Scientist: The binder covers one helix of the target, an HTH marR-type domain-containing protein, along with a few residues beside it.

The target sequence is MIFLLFNADRTVRRWIDARSADTGIGAAGAGVLFYLAGHENALIGDVTAALGASPSGISGLVNRLERGGCVTRSPDPDDARAVRLSLTPRGHASVARAHVLVGDLNEQLIAGFTASEVDVIGRWLEHVSRISINRE

The starting binder, a minibinder of 82 residues, is SSEKEKKRLRREARRAAERFERESGAEELIATFYEVIRSGNAKAVTAIAKAVKYFKKEKGNNSPAIDDLIRALEEFRDALEN

Predicted structure:
């Protein structure tokens, strides 16, 4: 089970990266964009925590997204040393393209399974995500 | 009937995007709008409706074409979710 999960994760990430190579965003960048689409003017610290990423890893992603015109930095009005992130109109359009890509990939992932089987798979993935494997 | 309604709303969203393109000159966004409208992906349509709303706010543009596009996109999204 565990090694099947690791291999599946690697395979899906490669698929996303290959299909988004022309944008330079990738799976990790899409994660940033999806978070910001739901959290207007988020602190970089909150984005880092939500994605479970390292501070240096997030900094690199944000730099690429800003250079690509998808994200802007602004100072926090309550703390000039804190940085807030927001999506540009191009950033929101990139989120839209990412949804199309994810939708197409999801159709491939569920091919050959019934709706009931997909529901069981989904419940299992949610169970795995709730396990407190990183406590302490 | 539901499929016929979705096809009608897709066409209306496409035409509203064409009017928006003519009035705004936002060429970099419009190719994405056409792709997303063609896809019929409800979450993607929601995202481009947000893109247009933020574009309107950022530019201070009150053109009827922008408001018409937002409305057409939201109606299309609602049909896709039902």
């Amino acid at each position: 089970m565990i090694f099947l999960l690791f291999n599946a994760d690697r395979t899906v990430r490669r698929w996303i990266d290959a299909r988004s190579a022309d944008t330079g965003i990738g799976a990790a960048g899409a994660g940033v964009l999806f978070y910001l689409a739901g959290h207007e003017n988020a602190l970089i610290g909150d984005v880092t925590a939500a994605l479970g990423a390292s501070p240096s890893g997030i900094s690199g992603l944000v730099n690429r997204l800003e250079r690509g015109g998808c994200v802007t930095r602004s100072p926090d009005p309550d703390d000039a040393r804190a940085v807030r992130l927001s999506l540009t109109p191009r950033g929101h359009a990139s989120v839209a393209r990412a949804h199309v890509l994810v939708g197409d990939l999801n159709e491939q992932l569920i091919a050959g399974f019934t709706a009931s089987e997909v529901d069981v798979i989904g419940r299992w993935l949610e169970h795995v995500s709730r396990i407190s494997i990183n406590r302490e | 009937s539901s499929e016929k309604e979705k096809k009608r709303l897709r066409r209306e969203a496409r035409r509203a995007a064409e009017r928006f393109e003519r009035e705004s000159g936002a060429e970099e966004l419009i190719a994405t709008f056409y792709e997303v409208i063609r896809s019929g992906n409800a979450k993607a349509v929601t995202a481009i409706a947000k893109a247009v709303k933020y574009f309107k706010k950022e530019k201070g543009n009150n053109s009827p074409a922008i408001d018409d596009l937002i409305r057409a996109l939201e109606e299309f999204r609602d049909a896709l979710e039902n």

How do they meet?

Colleague: The binder's second and third helices lie along the target helix, from Pro89 to Val100. All structures here are predicted, and every verdict on binding is computed from their interfaces rather than measured. Each candidate is made from the best design so far and compared with it.

Scientist: Binder Ala47, in the third helix, rests against target Val95 and Ala96. What does Ala47Thr do?

Colleague: Predicted affinity falls, and no reliable bound arrangement emerges. Threonine branches close to the backbone and may not fit where alanine's methyl group does.

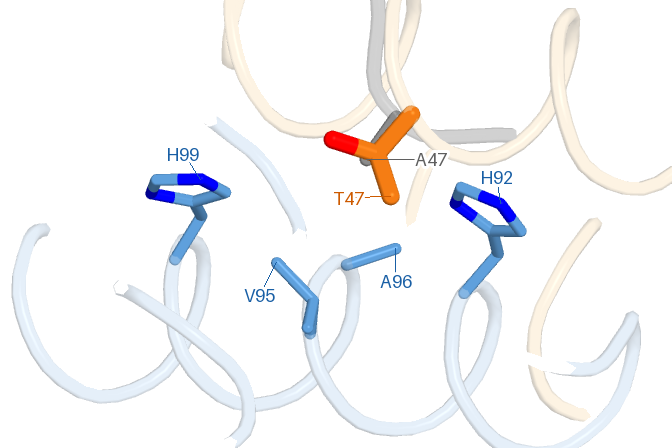
Ala47Thr is shown with the old side chain in gray, the new one in orange, and target His92, Val95, Ala96 and His99 in blue. Here and below, any dashes link polar atoms that lie close in one sampled model; only those that persist from model to model count as bonds in the text.

Scientist: Farther along that helix, Tyr54 hydrogen-bonds to target Glu40 and leans on His92. What about Tyr54Ser?

Colleague: Predicted affinity rises sharply, and this becomes the best design so far. Serine gives up both contacts and sits against target Pro89. Removing the bulky ring probably lets the helices settle together more comfortably, outweighing the lost hydrogen bond.

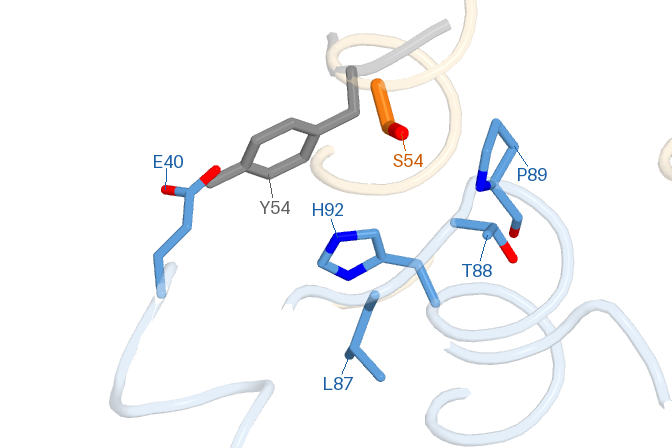
Tyr54Ser is shown with target Glu40, Pro89 and His92.

Scientist: With Ser54 carried forward, how does Ala47Gly + Glu58Asp fare? Ala47 meets target Val95 and Ala96, while Glu58, also in the third helix, meets target Pro89.

Colleague: The pair is computed to be unfavorable. Gly47 only grazes target His92 and Ala96, and Asp58 hardly reaches Pro89. Binder Glu35 gains a salt bridge to target Arg97, but binder Asn41 no longer nestles against His99. Both swaps shorten side chains, so looser packing is a plausible cause.

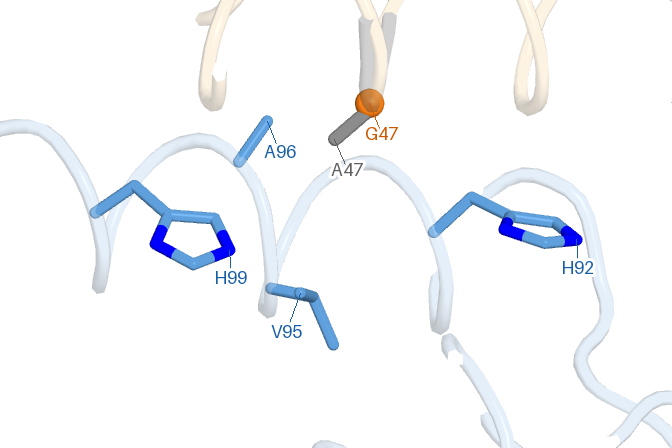
Ala47Gly is shown with target His92, Val95 and Ala96.

Scientist: And Ala47Leu + Glu58Ile, replacing the same residues with the same contacts?

Colleague: Predicted affinity decreases greatly, and the binder cannot be placed with confidence. Leucine may crowd the target helix, though its effect cannot be separated from that of isoleucine.

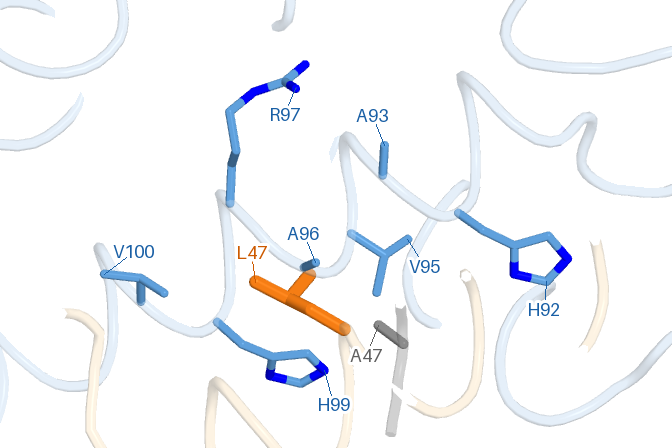
Ala47Leu, laid onto the earlier design's pose, is shown with target Val95, Ala96 and His99.

Scientist: Ala47Asn + Ser54Trp changes the alanine facing target Val95 and Ala96 and the serine facing Pro89. What happens?

Colleague: It is predicted to be very harmful. Both positions keep their partners, and Asn47 adds a hydrogen bond to target His92. However, binder Ala51 loses target His92 and binder Glu58 loses Pro89, suggesting that the larger side chains prop the helices apart.

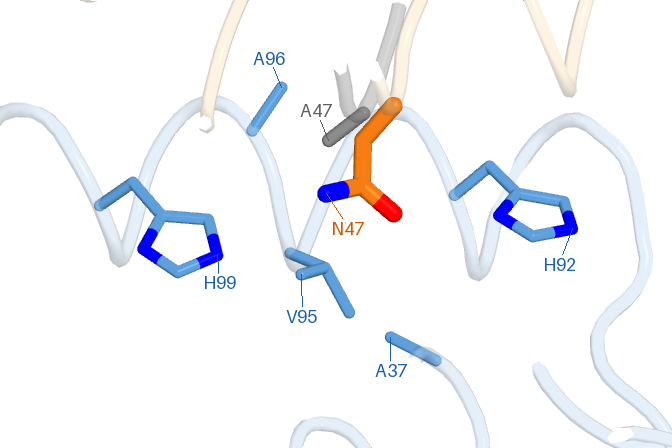
Ala47Asn is shown with target His92, Val95 and Ala96.

Scientist: In the binder's second helix, Glu28 forms a salt bridge with target Arg90. In its third, Lys50 hydrogen-bonds to the backbone of target Ala37 and lies against His92. What about Glu28Gln + Lys50Gly?

Colleague: Predicted affinity decreases. Gln28 merely brushes Arg90, and Gly50 has only a faint contact with His92. The lost charge pair, the missing lysine contacts or glycine's poor support of helices could each contribute.

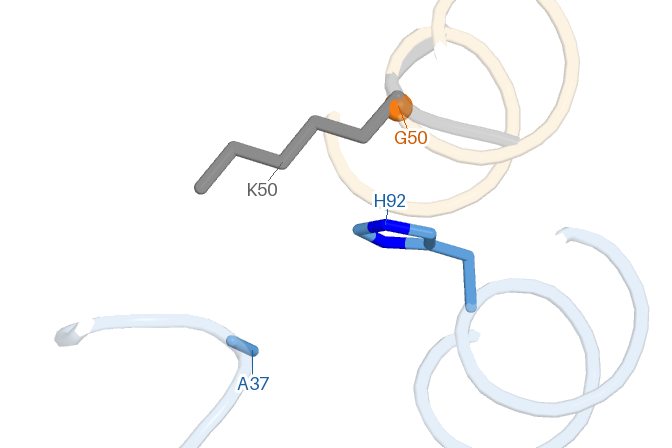
Lys50Gly is shown with target Ala37 and His92.

Scientist: Lys43Asn + Lys50Gln replaces that lysine again, together with Lys43, which touches target His99 from the same helix. How does it compare?

Colleague: The pair is predicted to be harmless, but offers no gain and is not kept. Asn43 still meets His99, and Gln50 holds on to His92 without the bond to Ala37. That hydrogen bond seems dispensable.

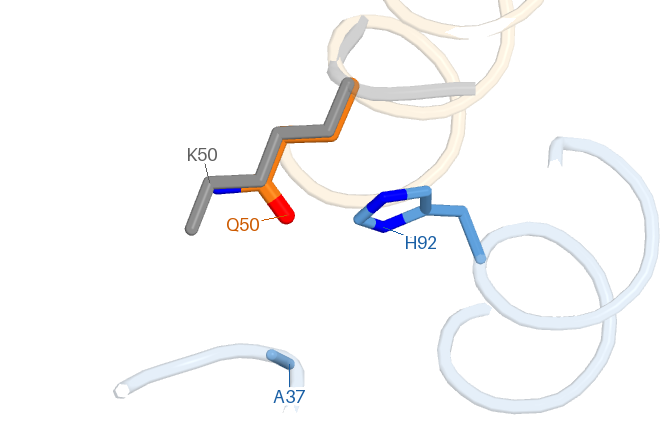
Lys50Gln is shown beside target Ala37 and His92.

Scientist: Binder Ser39, in the second helix, contacts target Val100, and binder Glu58 contacts Pro89. What follows from Ser39Met + Glu58Val?

Colleague: Predicted affinity falls steeply. Val58 stays against Pro89, but Met39 only skims target Val100 and Asp104. Asn41, in the adjoining binder loop, loses both its packing against target His99 and its hydrogen bond to that residue's backbone. The long methionine may displace the loop, although this pair does not isolate it.

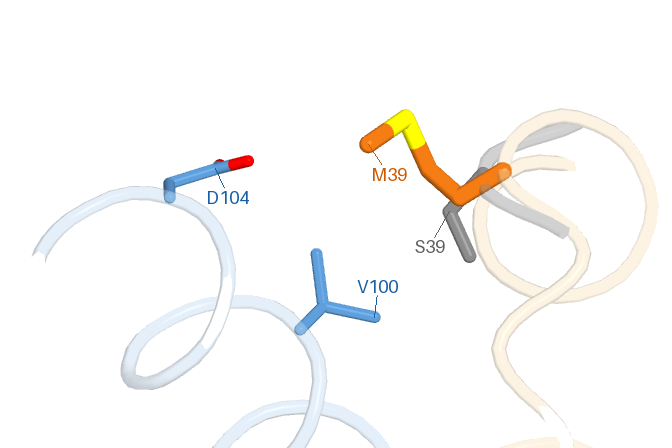
Ser39Met is shown with target Val100 and Asp104.

Scientist: What about Lys43His + Ser54Met, at the positions touching target His99 and Pro89, respectively?

Colleague: This candidate is computed to be strongly unfavorable. His43 keeps His99, and Met54 spreads over target Thr88, Pro89 and His92. Binder Ile48 and Ala51 gain contacts, but Leu29 and Phe55 come away from target Pro89, and Lys50 loses its hydrogen bond. Bulk at position 54 may shift how the whole binder sits.

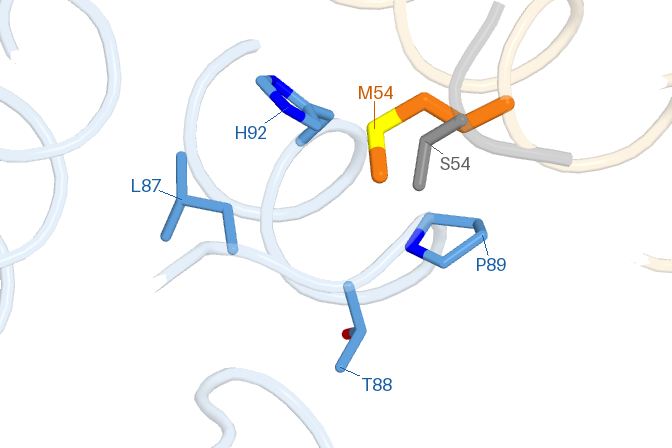
Ser54Met is shown with target Thr88, Pro89 and His92.

Scientist: In the binder's third helix, Ile48 lightly touches target Ala96 and Phe55 rests on Pro89. How does Ile48Ala + Phe55Asp do?

Colleague: Predicted affinity decreases by a wide margin. Ala48 still grazes Ala96, and Asp55 still meets Pro89. A charged carboxylate is probably a poor partner for proline's nonpolar ring, and trimming isoleucine may also loosen the binder's own core.

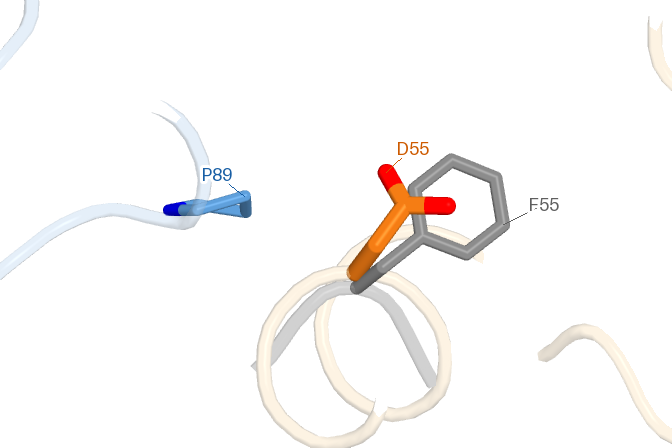
Phe55Asp is shown with target Pro89.

Scientist: What does Lys50Gln do alone, given the lysine's contacts with target Ala37 and His92?

Colleague: Predicted affinity is essentially unchanged, so lysine stays. Glutamine keeps the His92 contact and drops the backbone hydrogen bond, while binder Ala51 picks up target Pro89. This supports the inference that the bond adds little.

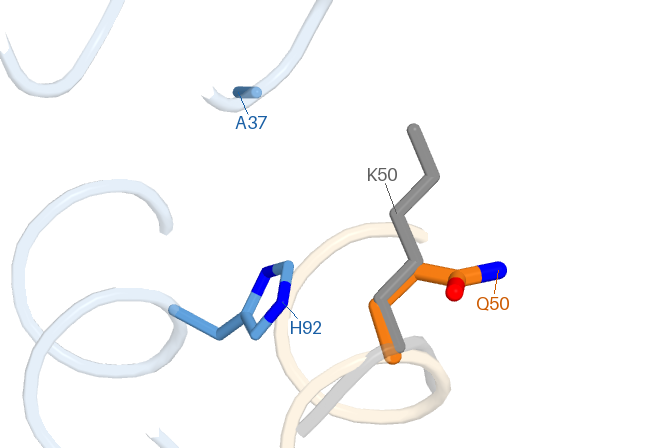
Lys50Gln is shown with target Ala37 and His92.

Scientist: And Phe55Asn, which replaces the ring lying on target Pro89?

Colleague: That swap is predicted to be harmful. Asparagine remains against Pro89, and binder Ile48 gains contact with target Ala93 and Ala96. Since this is a single swap, it suggests that a small polar group cannot replace a broad aromatic face over the proline.

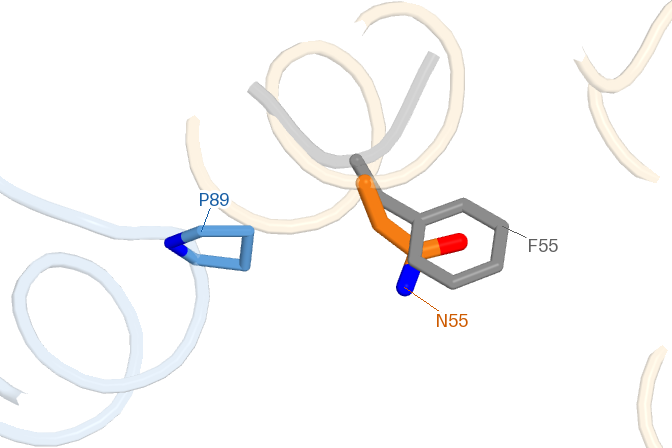
Phe55Asn is shown with target Pro89.

Scientist: Binder Ala44, early in the third helix, faces target Ala96, and Ser54 faces Pro89. What comes of Ala44Val + Ser54Phe?

Colleague: Predicted affinity falls a long way, with no trustworthy placement of the binder. Both swaps enlarge small interface residues, so crowding is likely, but either could be responsible.

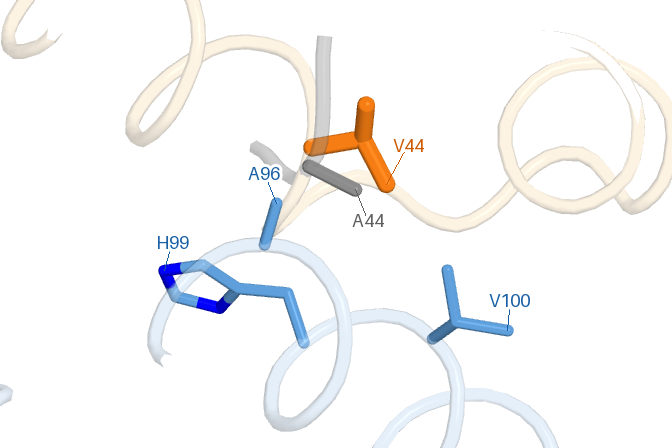
Ala44Val, laid onto the earlier design's pose, is shown with target Ala96, His99 and Val100.

Scientist: Glu35, in the binder's second helix, just reaches target Arg97 and Val100, while Ala47 sits on Val95 and Ala96. What about Glu35Leu + Ala47Leu?

Colleague: Together they are computed to be highly unfavorable. Leu35 lies against Arg97, and Leu47 adds target His99 to alanine's partners, so the contacts alone do not explain it. Strain from fitting leucine at position 47 is one possibility, consistent with the other enlargements there.

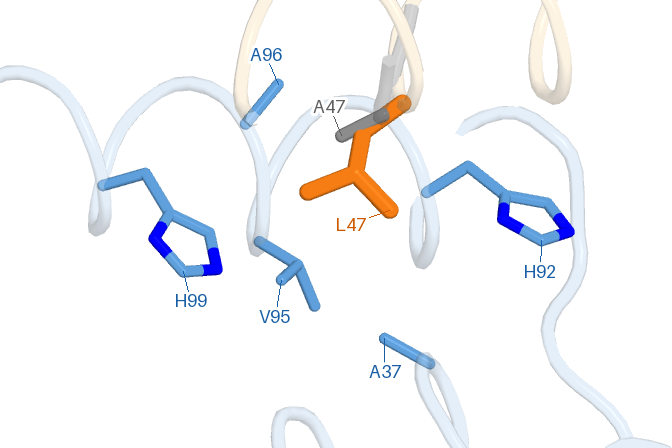
Ala47Leu is shown with target Val95, Ala96 and His99.

Scientist: Ala51, one turn along the binder helix from Ala47, touches target His92. How does Ala51Tyr fare?

Colleague: It is predicted to be severely harmful, and the modelled complex has no dependable arrangement. There is probably too little room between the helices for a tyrosine ring.

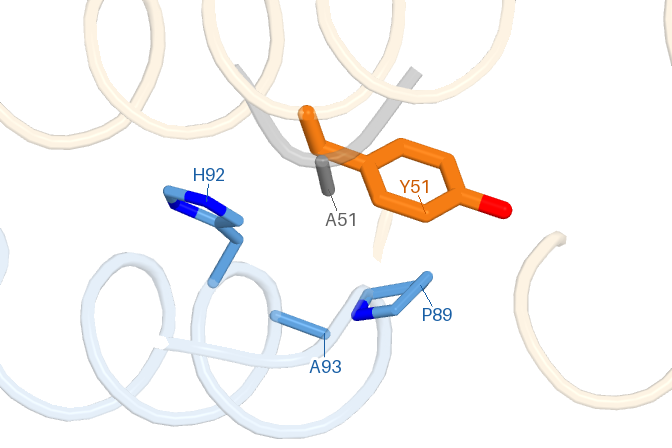
Ala51Tyr is shown with target Pro89, His92 and Ala93.

Scientist: Lys43Ser + Phe55Trp changes the lysine on target His99 and the phenylalanine on Pro89. What is the result?

Colleague: Predicted affinity holds about level, and the pair is not adopted. Both new residues keep those partners. Tryptophan plausibly supplies the same kind of aromatic surface as phenylalanine, and position 43 seems not to need a positive charge.

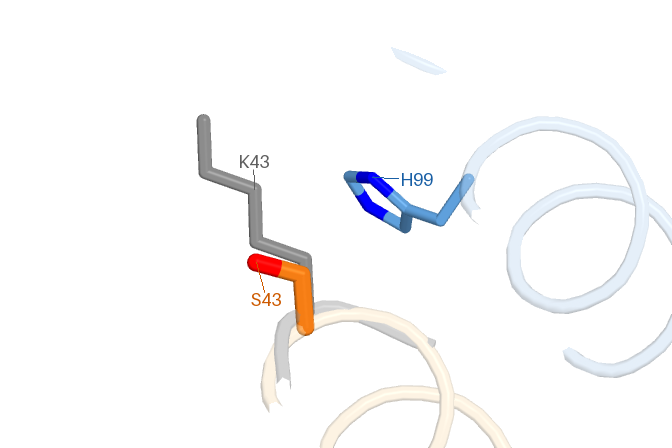
Lys43Ser is shown with target His99.

Scientist: Ser24 lies in a binder loop and Glu75 in its fourth helix, and neither has a lasting contact with the target. What does Ser24Pro + Glu75Arg do?

Colleague: Predicted affinity increases, making this the best design so far. Neither new residue engages the target consistently, so contacts offer no explanation. Proline might stiffen the loop, or arginine might improve the binder's charge balance, but neither swap can take the credit alone.

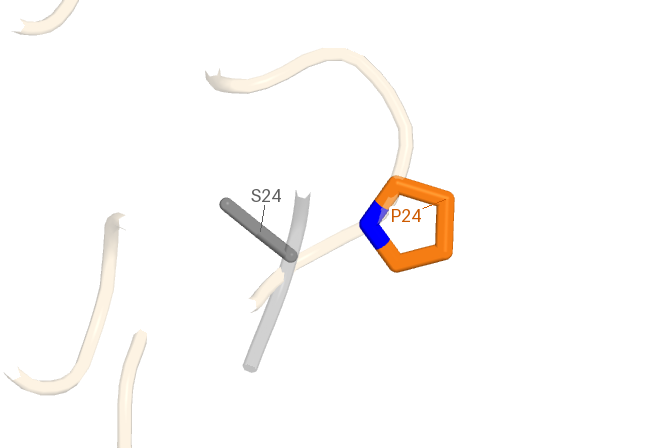
Ser24Pro is shown with no target residue near enough to be drawn.

Scientist: Which design comes out best overall?

Colleague: The one carrying Ser24Pro + Tyr54Ser + Glu75Arg. Its predicted affinity is far above that of the starting binder, and its interface is modelled with confidence.

Its sequence is SSEKEKKRLRREARRAAERFEREPGAEELIATFYEVIRSGNAKAVTAIAKAVKSFKKEKGNNSPAIDDLIRALERFRDALEN

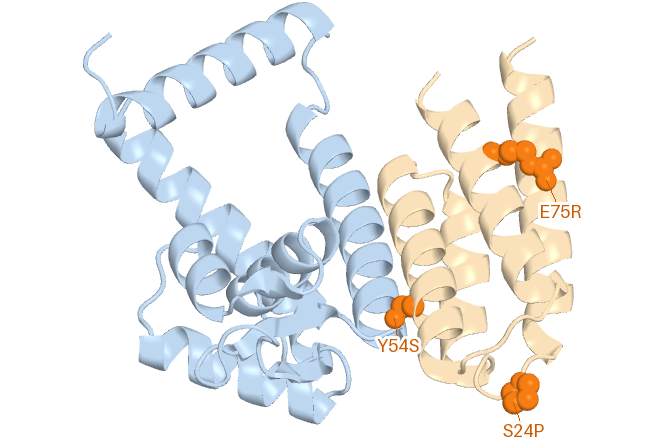
The whole final complex is shown with the target in pale blue, the binder in pale orange, and the side chains of Ser24Pro + Tyr54Ser + Glu75Arg as orange spheres.

Scientist: So what does this target want from a binder?

Colleague: The predictions favor a close fit made with small side chains on the binder's third helix: Ala44 and Ala47 over target Ala96, Ala51 against His92, and Ser54 beside Pro89. At binder position 55 they favor an aromatic ring covering that proline.

Around these, the best design keeps binder Leu29 and Glu58 on target Pro89, Thr32 on Ala93 and Arg97, Val36 on Ala96, and Ser39 on Val100. Binder Glu28 pairs with target Arg90, and binder Asn41 bonds to the backbone of His99, though no single swap tests any of these surrounding contacts. Binder positions 43 and 50 accept some other polar residues, and swaps away from the interface can matter too.

The predictions argue against bulk at binder positions 47, 51 and 54, and against small polar or acidic residues at 55. Paired swaps also cast doubt on enlarging 39 or 44 and on glycine at 47 or 50. What they favor is a snug fit between the helices, even when a larger side chain would offer another contact or hydrogen bond.